Engineer: A methionine on one of the target's helices lies against the starting nanobody's CDR1 and framework, while CDR3 runs alongside a nearby strand. The target is a dinitrogenase iron-molybdenum cofactor biosynthesis domain-containing protein from Synergistaceae.

Target sequence: MTIAVAAEGNTGDSKTSDRFARSPWFLLFSEDGRFLKALKTDPSEHGAAAMAVGLLAENGVQVVLAPQLGPNAVTALRQGDIKAYACSAATAQEAVKLYLSGDLERLA

Starting nanobody: QVQLQQSGGGLVQAGGSLRLSCAASGRTSISGIVGWFRQAPGKEREFVGGISRRGDIITYADSVRGRFTISRDDAKATVYLQMNSLKPEDTAVYYCATPSLRSEGVVVYVKPIWGQGTQVTVSS

In silico complex, binder last:
């Protein structure tokens, strides 16, 4: 089971991204919070939410952390059986820590 | 490198149907997710629908849900977009796309590979 964070950079101390579907990075963490890899995406793609969700699902992602989600992202995540949690953390690693402590509210 | 070859477009009356194809050129399979997009004159390219690698997750834009169906035939390395109950507002160039992945250490670059585009024109 892998956790994904929409992020503005490719390291765990990177700022979380406000735009899931147009996030330049998805940072993947193990279920114990260890950084695994960074997926670099093309933020210029409108409608990329379904493509992003498909990519995350193929990488074993079951949880997404983001500050907010648009309706297309919510639909895609539900159809992909991926849970999403609200996160206002400054960094990706902090978001993962909050998720693991059970402090985050479910978005989808 | 995978190349995507599209076919099946054309002119059709409103209410009619078309089937678009997106096939891997020179390959035996499309081994990833495939998305369908369209771009009408003067508008931004918009998402139409997508299908996962295994075909078990299929997503549609609200504007086409119930009218369009996406399927894949892995034996033919082809993904289809069946368009029914076509409307003049469906007139656009339709594109298929699939991600290309390139790993450099822990960073994986994801870049879409696009088909060449297929014109669909729906007359009233």
């Amino acid at each position: 089971m892998t956790i994904a964070v929409a992020a503005e950079g490719n390291t765990g101390d990177s700022k979380t991204s406000d735009r899931f579907a147009r996030s330049p990075w998805f940072l993947l963490f193990s279920e114990d919070g260890r950084f695994l890899k960074a997926l670099k995406t093309d933020p210029s793609e409108h409608g990329a939410a379904a493509m992003a969700v498909g990519l995350l699902a193929e990488n074993g992602v079951q949880v997404v952390l983001a500050p907010q989600l648009g309706p297309n992202a919510v639909t895609a995540l539900r159809q992909g059986d991926i849970k999403a949690y609200a996160c206002s953390a400054a960094t990706a690693q902090e978001a993962v820590k909050l998720y693991l402590s059970g402090d985050l509210e479910r978005l989808a | 490198q995978v190349q995507l070859q599209q076919s099946g477009g054309g002119l059709v009356q409103a209410g009619g149907s078309l089937r678009l194809s997106c096939a891997a050129s020179g390959r035996t399979s499309i081994s990833g997710i495939v998305g369908w997009f369209r771009q009408a004159p003067g508008k931004e390219r918009e998402f139409v629908g997508g299908i996962s690698r295994r075909g078990d997750i299929i997503t549609y834009a609200d504007s086409v849900r119930g009218r369009f169906t996406i399927s894949r035939d892995d034996a033919k390395a082809t993904v289809y977009l069946q368009m029914n109950s076509l409307k003049p507002e469906d007139t656009a160039v339709y594109y298929c796309a699939t991600p290309s992945l390139r790993s450099e250490g822990v960073v994986v670059y994801v870049k879409p590979i696009w088909g060449q585009g297929t014109q669909v024109t729906v007359s009233s």

Analyst: Every structure and every effect on binding here is computed by a model, and none is measured. Numbering is sequential along each chain and follows no antibody scheme. Each mutant is compared with the parent, the best design so far.

Engineer: The binder's G35 in CDR1 grazes that methionine, the target's M51, and Y109 in CDR3 rests on the target's K40. What do G35→A and Y109→Q do?

Analyst: The pair is predicted to be damaging, and the mutant cannot be placed reliably. Alanine may crowd M51, or glutamine may miss the ring's contact with the lysine chain.

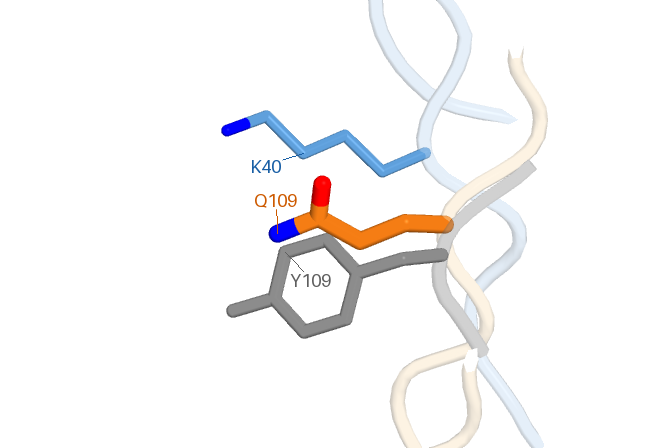
Y109→Q beside K40, with the old side chain gray, the new one orange and the target blue. Each close-up shows one of several predicted models, with close polar atoms joined by dashes; the text goes by what most predictions agree on, which may be fewer bonds.

Engineer: What about V106→E with V110→Q? V106 touches the target's F35 and K37, and V110 its K40 and L55. Their backbones hydrogen-bond to those of A38 and K40, respectively.

Analyst: The predicted effect is strongly negative, with no dependable pose. Valine suits an extended strand and nonpolar neighbors, so polar replacements probably weaken the strand pairing.

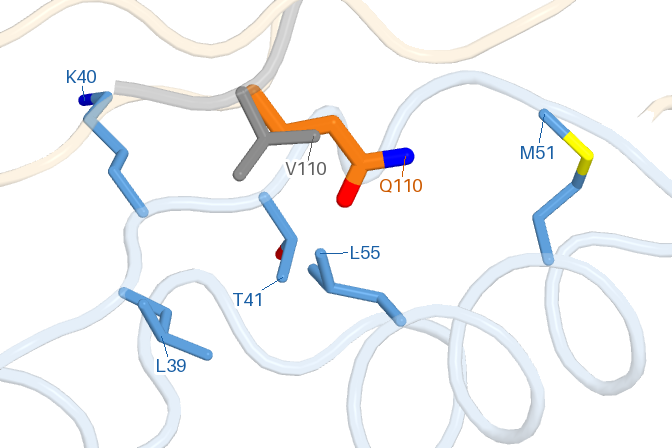
V110→Q among the target's L39, K40, T41, M51 and L55.

Engineer: I33 in CDR1 sits against the target's M51 and G54, and I57 in CDR2 against its Q79 and G80. How do I33→K and I57→L fare?

Analyst: They are predicted to be very damaging, and the binding mode is uncertain. Burying a charge against the helix could be costly, though the leucine may contribute.

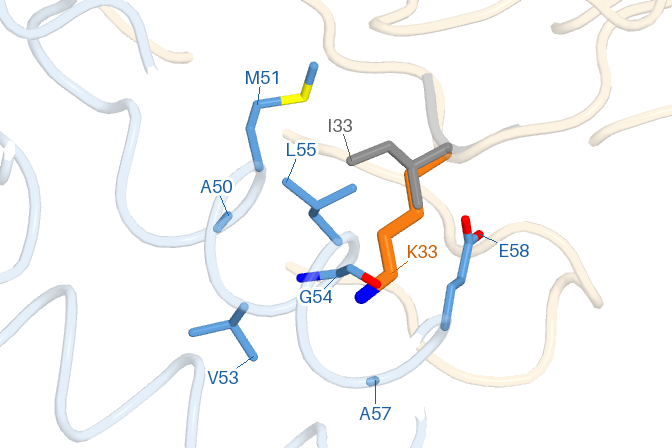
I33→K near the target's M51, G54 and E58, with the mutant laid onto the parent's pose.

Engineer: And I33→L, at that same M51 and G54 contact, with V107→R, where the valine leans on the target's W25?

Analyst: The predicted effect is strongly negative, and no trustworthy pose emerges. Leucine branches farther from the backbone and may fit poorly, or arginine may disturb the nonpolar contact with W25.

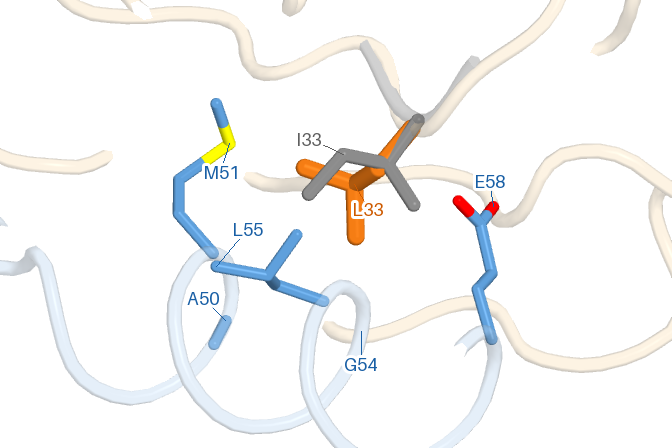
I33→L near the target's M51, G54 and L55, with the mutant overlaid on the parent's pose.

Engineer: What does I33→V alone do against M51 and G54?

Analyst: It is predicted to be highly advantageous, and this mutant becomes the parent. V33 keeps both contacts, and its backbone hydrogen-bonds to the target's E58. The binder's R53 also reaches E58, while V106 loses K37. Having one carbon fewer probably lets CDR1 settle closer to the helix.

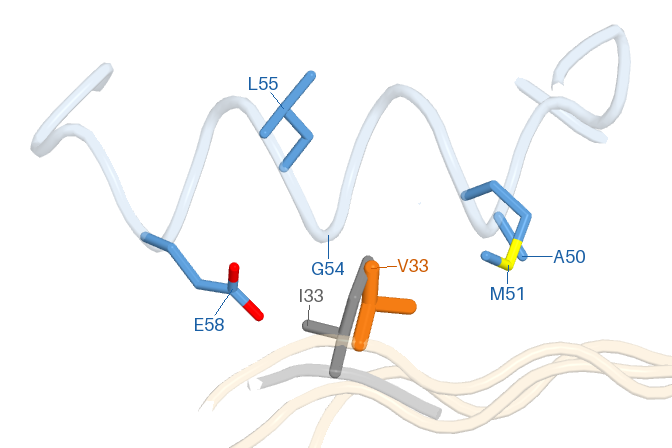
I33→V beside the target's M51, G54 and E58.

Engineer: The binder's S31 brushes E58, and I57 now touches the target's A76, Q79 and G80. What follows from S31→G with I57→V?

Analyst: The mutant is predicted to be severely damaging. G31 has no lasting contact and V57 only skims Q79 and G80, despite new framework contacts from F37. Position 57 may need isoleucine's reach, though glycine could also loosen CDR1.

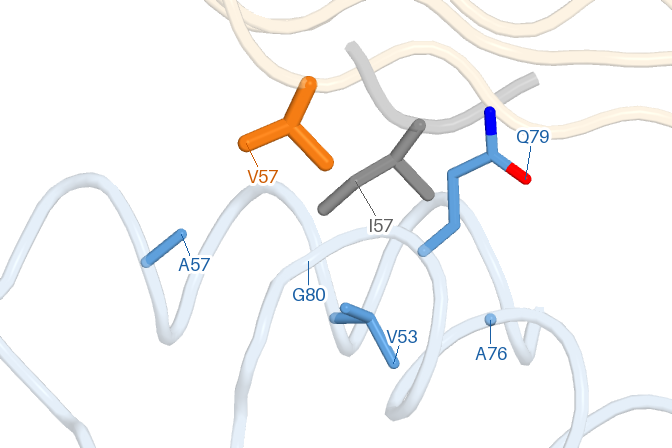
I57→V facing the target's A76, Q79 and G80.

Engineer: Consider D56→E with V108→P. D56 grazes the target's Q79, while V108 touches its L39 and makes backbone hydrogen bonds with A38 and K40.

Analyst: The predicted effect is strongly negative, without a reliable pose. Proline has no backbone NH to donate, so broken strand pairing is the likelier cause, though it is not tested alone.

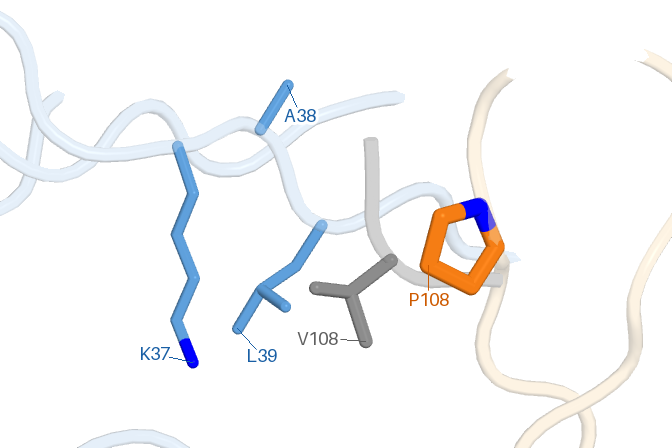
V108→P alongside the target's K37, A38 and L39.

Engineer: What about G35→N with P99→S? The glycine lightly touches M51, and the CDR3 proline the target's H46.

Analyst: These substitutions are predicted to be very damaging, and the placement is unresolved. Both mutants with a side chain at 35 do poorly, suggesting little room beside M51, but each carries a second substitution.

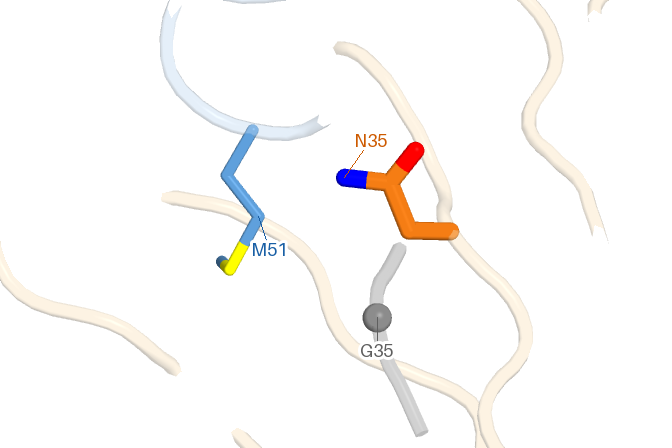
G35→N next to the target's M51.

Engineer: The binder's G32 skims E58, and I57 covers A76, Q79 and G80. How does G32→N with I57→L compare?

Analyst: It is predicted to be damaging. The pose shifts, L57 retains only G80, and N32 merely brushes L55 and E58. V33 loses M51 and its hydrogen bond to E58. Either substitution might push the binder out of its seat.

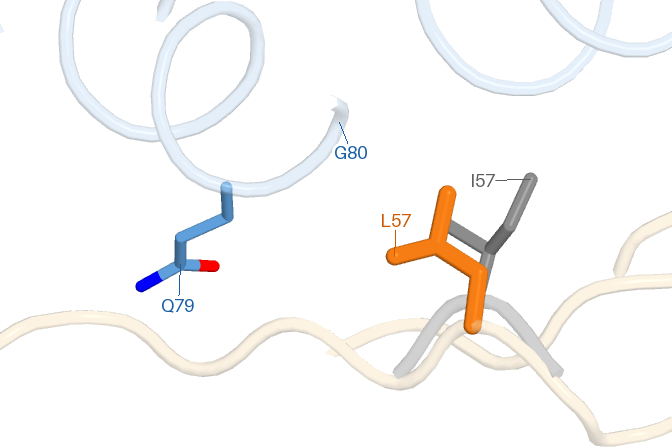
I57→L near the target's Q79 and G80, with the parent laid onto the new pose.

Engineer: Neither S52 in CDR2 nor S103 in CDR3 has a lasting target contact. What happens with S52→D and S103→P?

Analyst: The predicted effect is positive, and both are carried forward. D52 just reaches the target's G54, P103 stays clear of the target, and the binder's F47 gains M51. These contacts explain little, though proline might stiffen CDR3 helpfully.

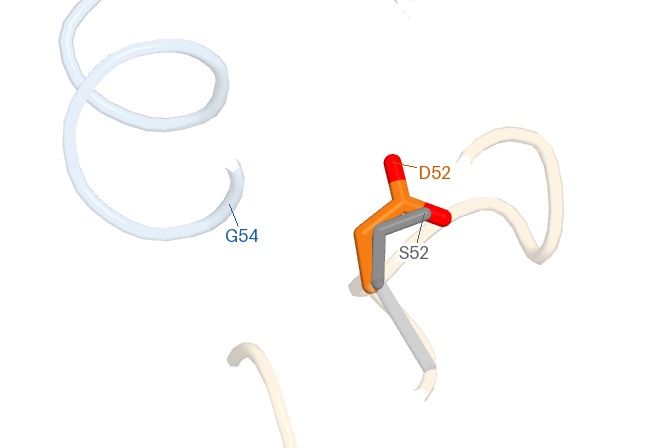
S52→D near the target's G54.

Engineer: And D56→N alone, where the aspartate only grazes Q79?

Analyst: That substitution is predicted to be damaging. N56 has no steady contact, and neighboring I57 loses A76 and Q79, although V33 and the framework gain some contacts. The aspartate may help hold CDR2 in position.

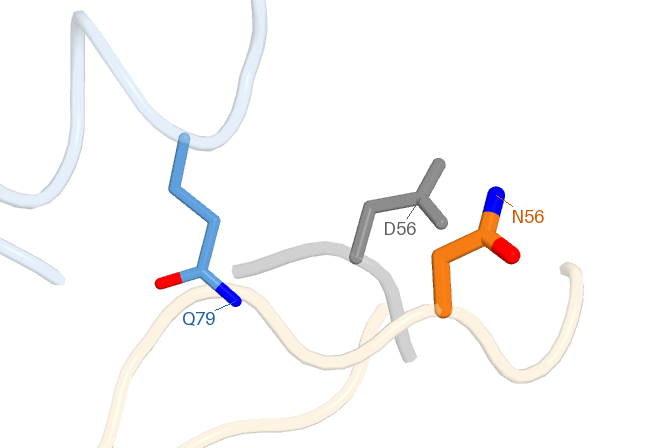
D56→N near the target's Q79.

Engineer: G32 is still at the edge of E58, and I57 touches the target's V53, A76, Q79 and G80. What of G32→E with I57→E?

Analyst: The predicted effect is strongly negative, and the pose is undetermined. One carboxylate would plausibly repel E58, while the other would face a largely nonpolar patch.

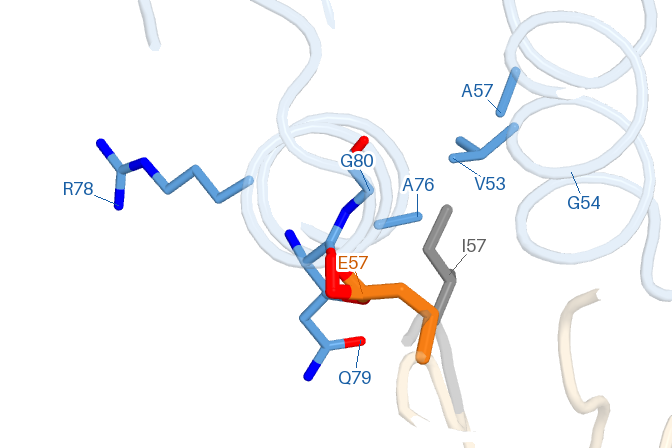
I57→E among the target's V53, A76, Q79 and G80.

Engineer: D52 makes only glancing contact with G54. What does D52→Y do?

Analyst: It is predicted to be severely damaging. Y52 hydrogen-bonds to the backbone of the target's A50 and lies against V53 and G54, but the binder's V33 and F47 both lose M51. The bulky ring probably wins its contacts by displacing more useful ones.

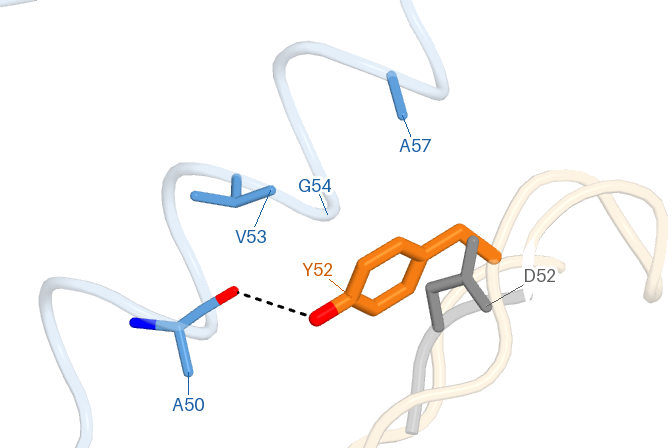
D52→Y against the target's A50, V53 and G54.

Engineer: In CDR3, P99 now brushes the target's L55, and P112 rests on its E45. How do P99→L and P112→M fare?

Analyst: Together they are predicted to be advantageous, giving a new parent. L99 contacts M51 and L55, while M112 touches E45 and M51 and forms a backbone hydrogen bond to E45. Longer nonpolar side chains probably enclose M51 better, and replacing proline frees a backbone NH. Their separate shares are unknown.

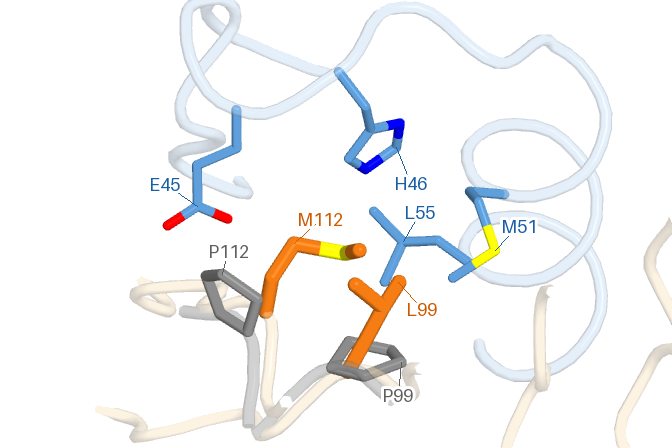
P99→L and P112→M around the target's E45, H46, M51 and L55.

Engineer: T59 in CDR2 now sits against A76. What is the effect of T59→S?

Analyst: The prediction is negative. S59 only skims A50 and Q79, and I57 loses A76, Q79 and G80. Threonine's methyl group seems to help seat this whole stretch of the binder.

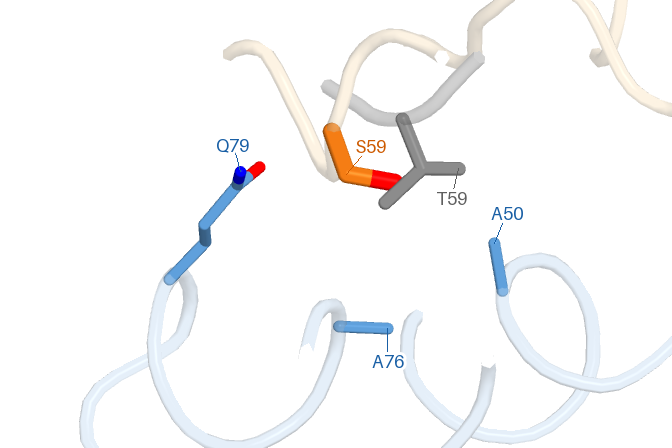
T59→S near the target's A50, A76 and Q79.

Engineer: What about G32→A with D52→S, where the old residues graze E58 and G54, respectively?

Analyst: The pair is predicted to be tolerated, with no clear gain, so the parent stays. A32 still brushes E58, S52 has no lasting contact, and M112 loses its hydrogen bond to E45. Aspartate at 52 therefore looks dispensable here, unless the alanine compensates.

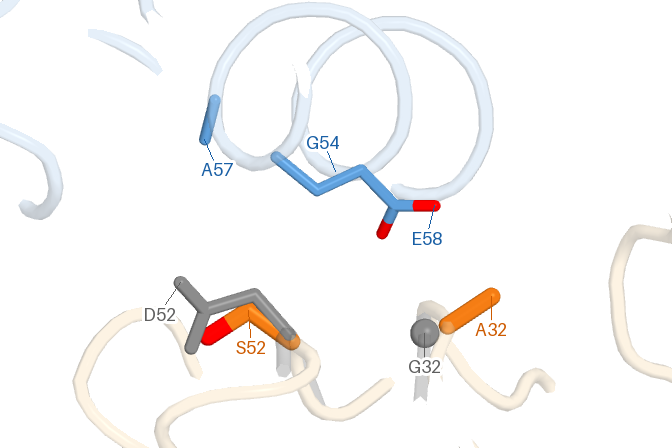
G32→A and D52→S near the target's G54, A57 and E58.

Engineer: And S31→R, where the serine lightly touches E58?

Analyst: It is predicted to be tolerated, with essentially no change, and is not kept. R31 only grazes E58, and the M112 hydrogen bond again drops out. The arginine probably stays too exposed to gain from the opposite charge.

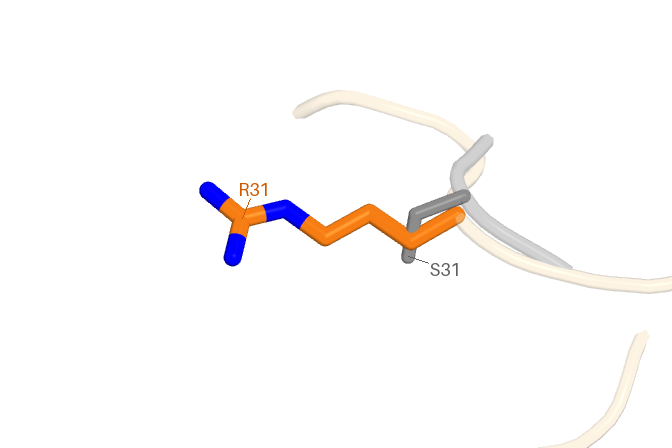
S31→R, with no target residue close enough to be drawn.

Engineer: Which design comes out best overall?

Analyst: The one carrying I33→V, S52→D, P99→L, S103→P and P112→M. It is predicted to bind far better than the start, with a confidently modelled interface.

Final nanobody: QVQLQQSGGGLVQAGGSLRLSCAASGRTSISGVVGWFRQAPGKEREFVGGIDRRGDIITYADSVRGRFTISRDDAKATVYLQMNSLKPEDTAVYYCATLSLRPEGVVVYVKMIWGQGTQVTVSS

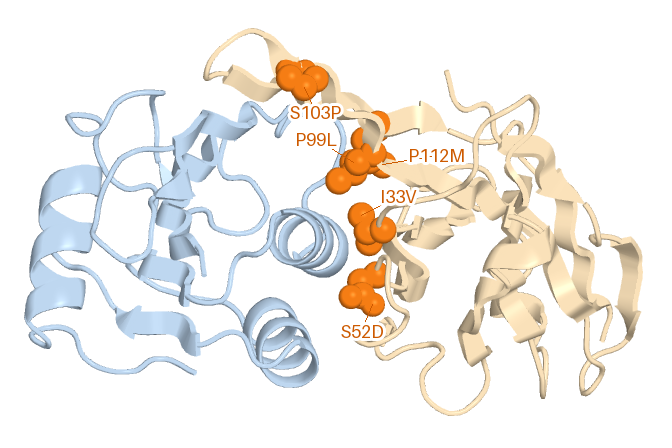
The whole final complex, with the target pale blue, the binder pale orange and side chains that differ from the start as orange spheres.

Engineer: What does this target want from a binder?

Analyst: The predictions favor nonpolar side chains fitted closely around the target's M51, G54 and L55. Valine at binder position 33 is the clearest single gain, and leucine at 99 with methionine at 112 extends the cover. They also favor an intact CDR3 strand from V106 to V110, paired with the backbone of the target's A38 and K40 and touching its W25, F35 and L39. In CDR2, they favor I57 against the target's A76, Q79 and G80, supported by D56 and T59, while the framework's F37 and F47 rest on the target's A48.

The predictions disfavor a bulky ring at 52, asparagine at 56 and serine at 59. Less certainly, since these come from paired substitutions, they disfavor proline or polar replacements in the CDR3 strand, side chains at 35, long ones at 33, and departures from isoleucine at 57. Arginine at 31 or alanine at 32 appears acceptable, but brings no predicted gain.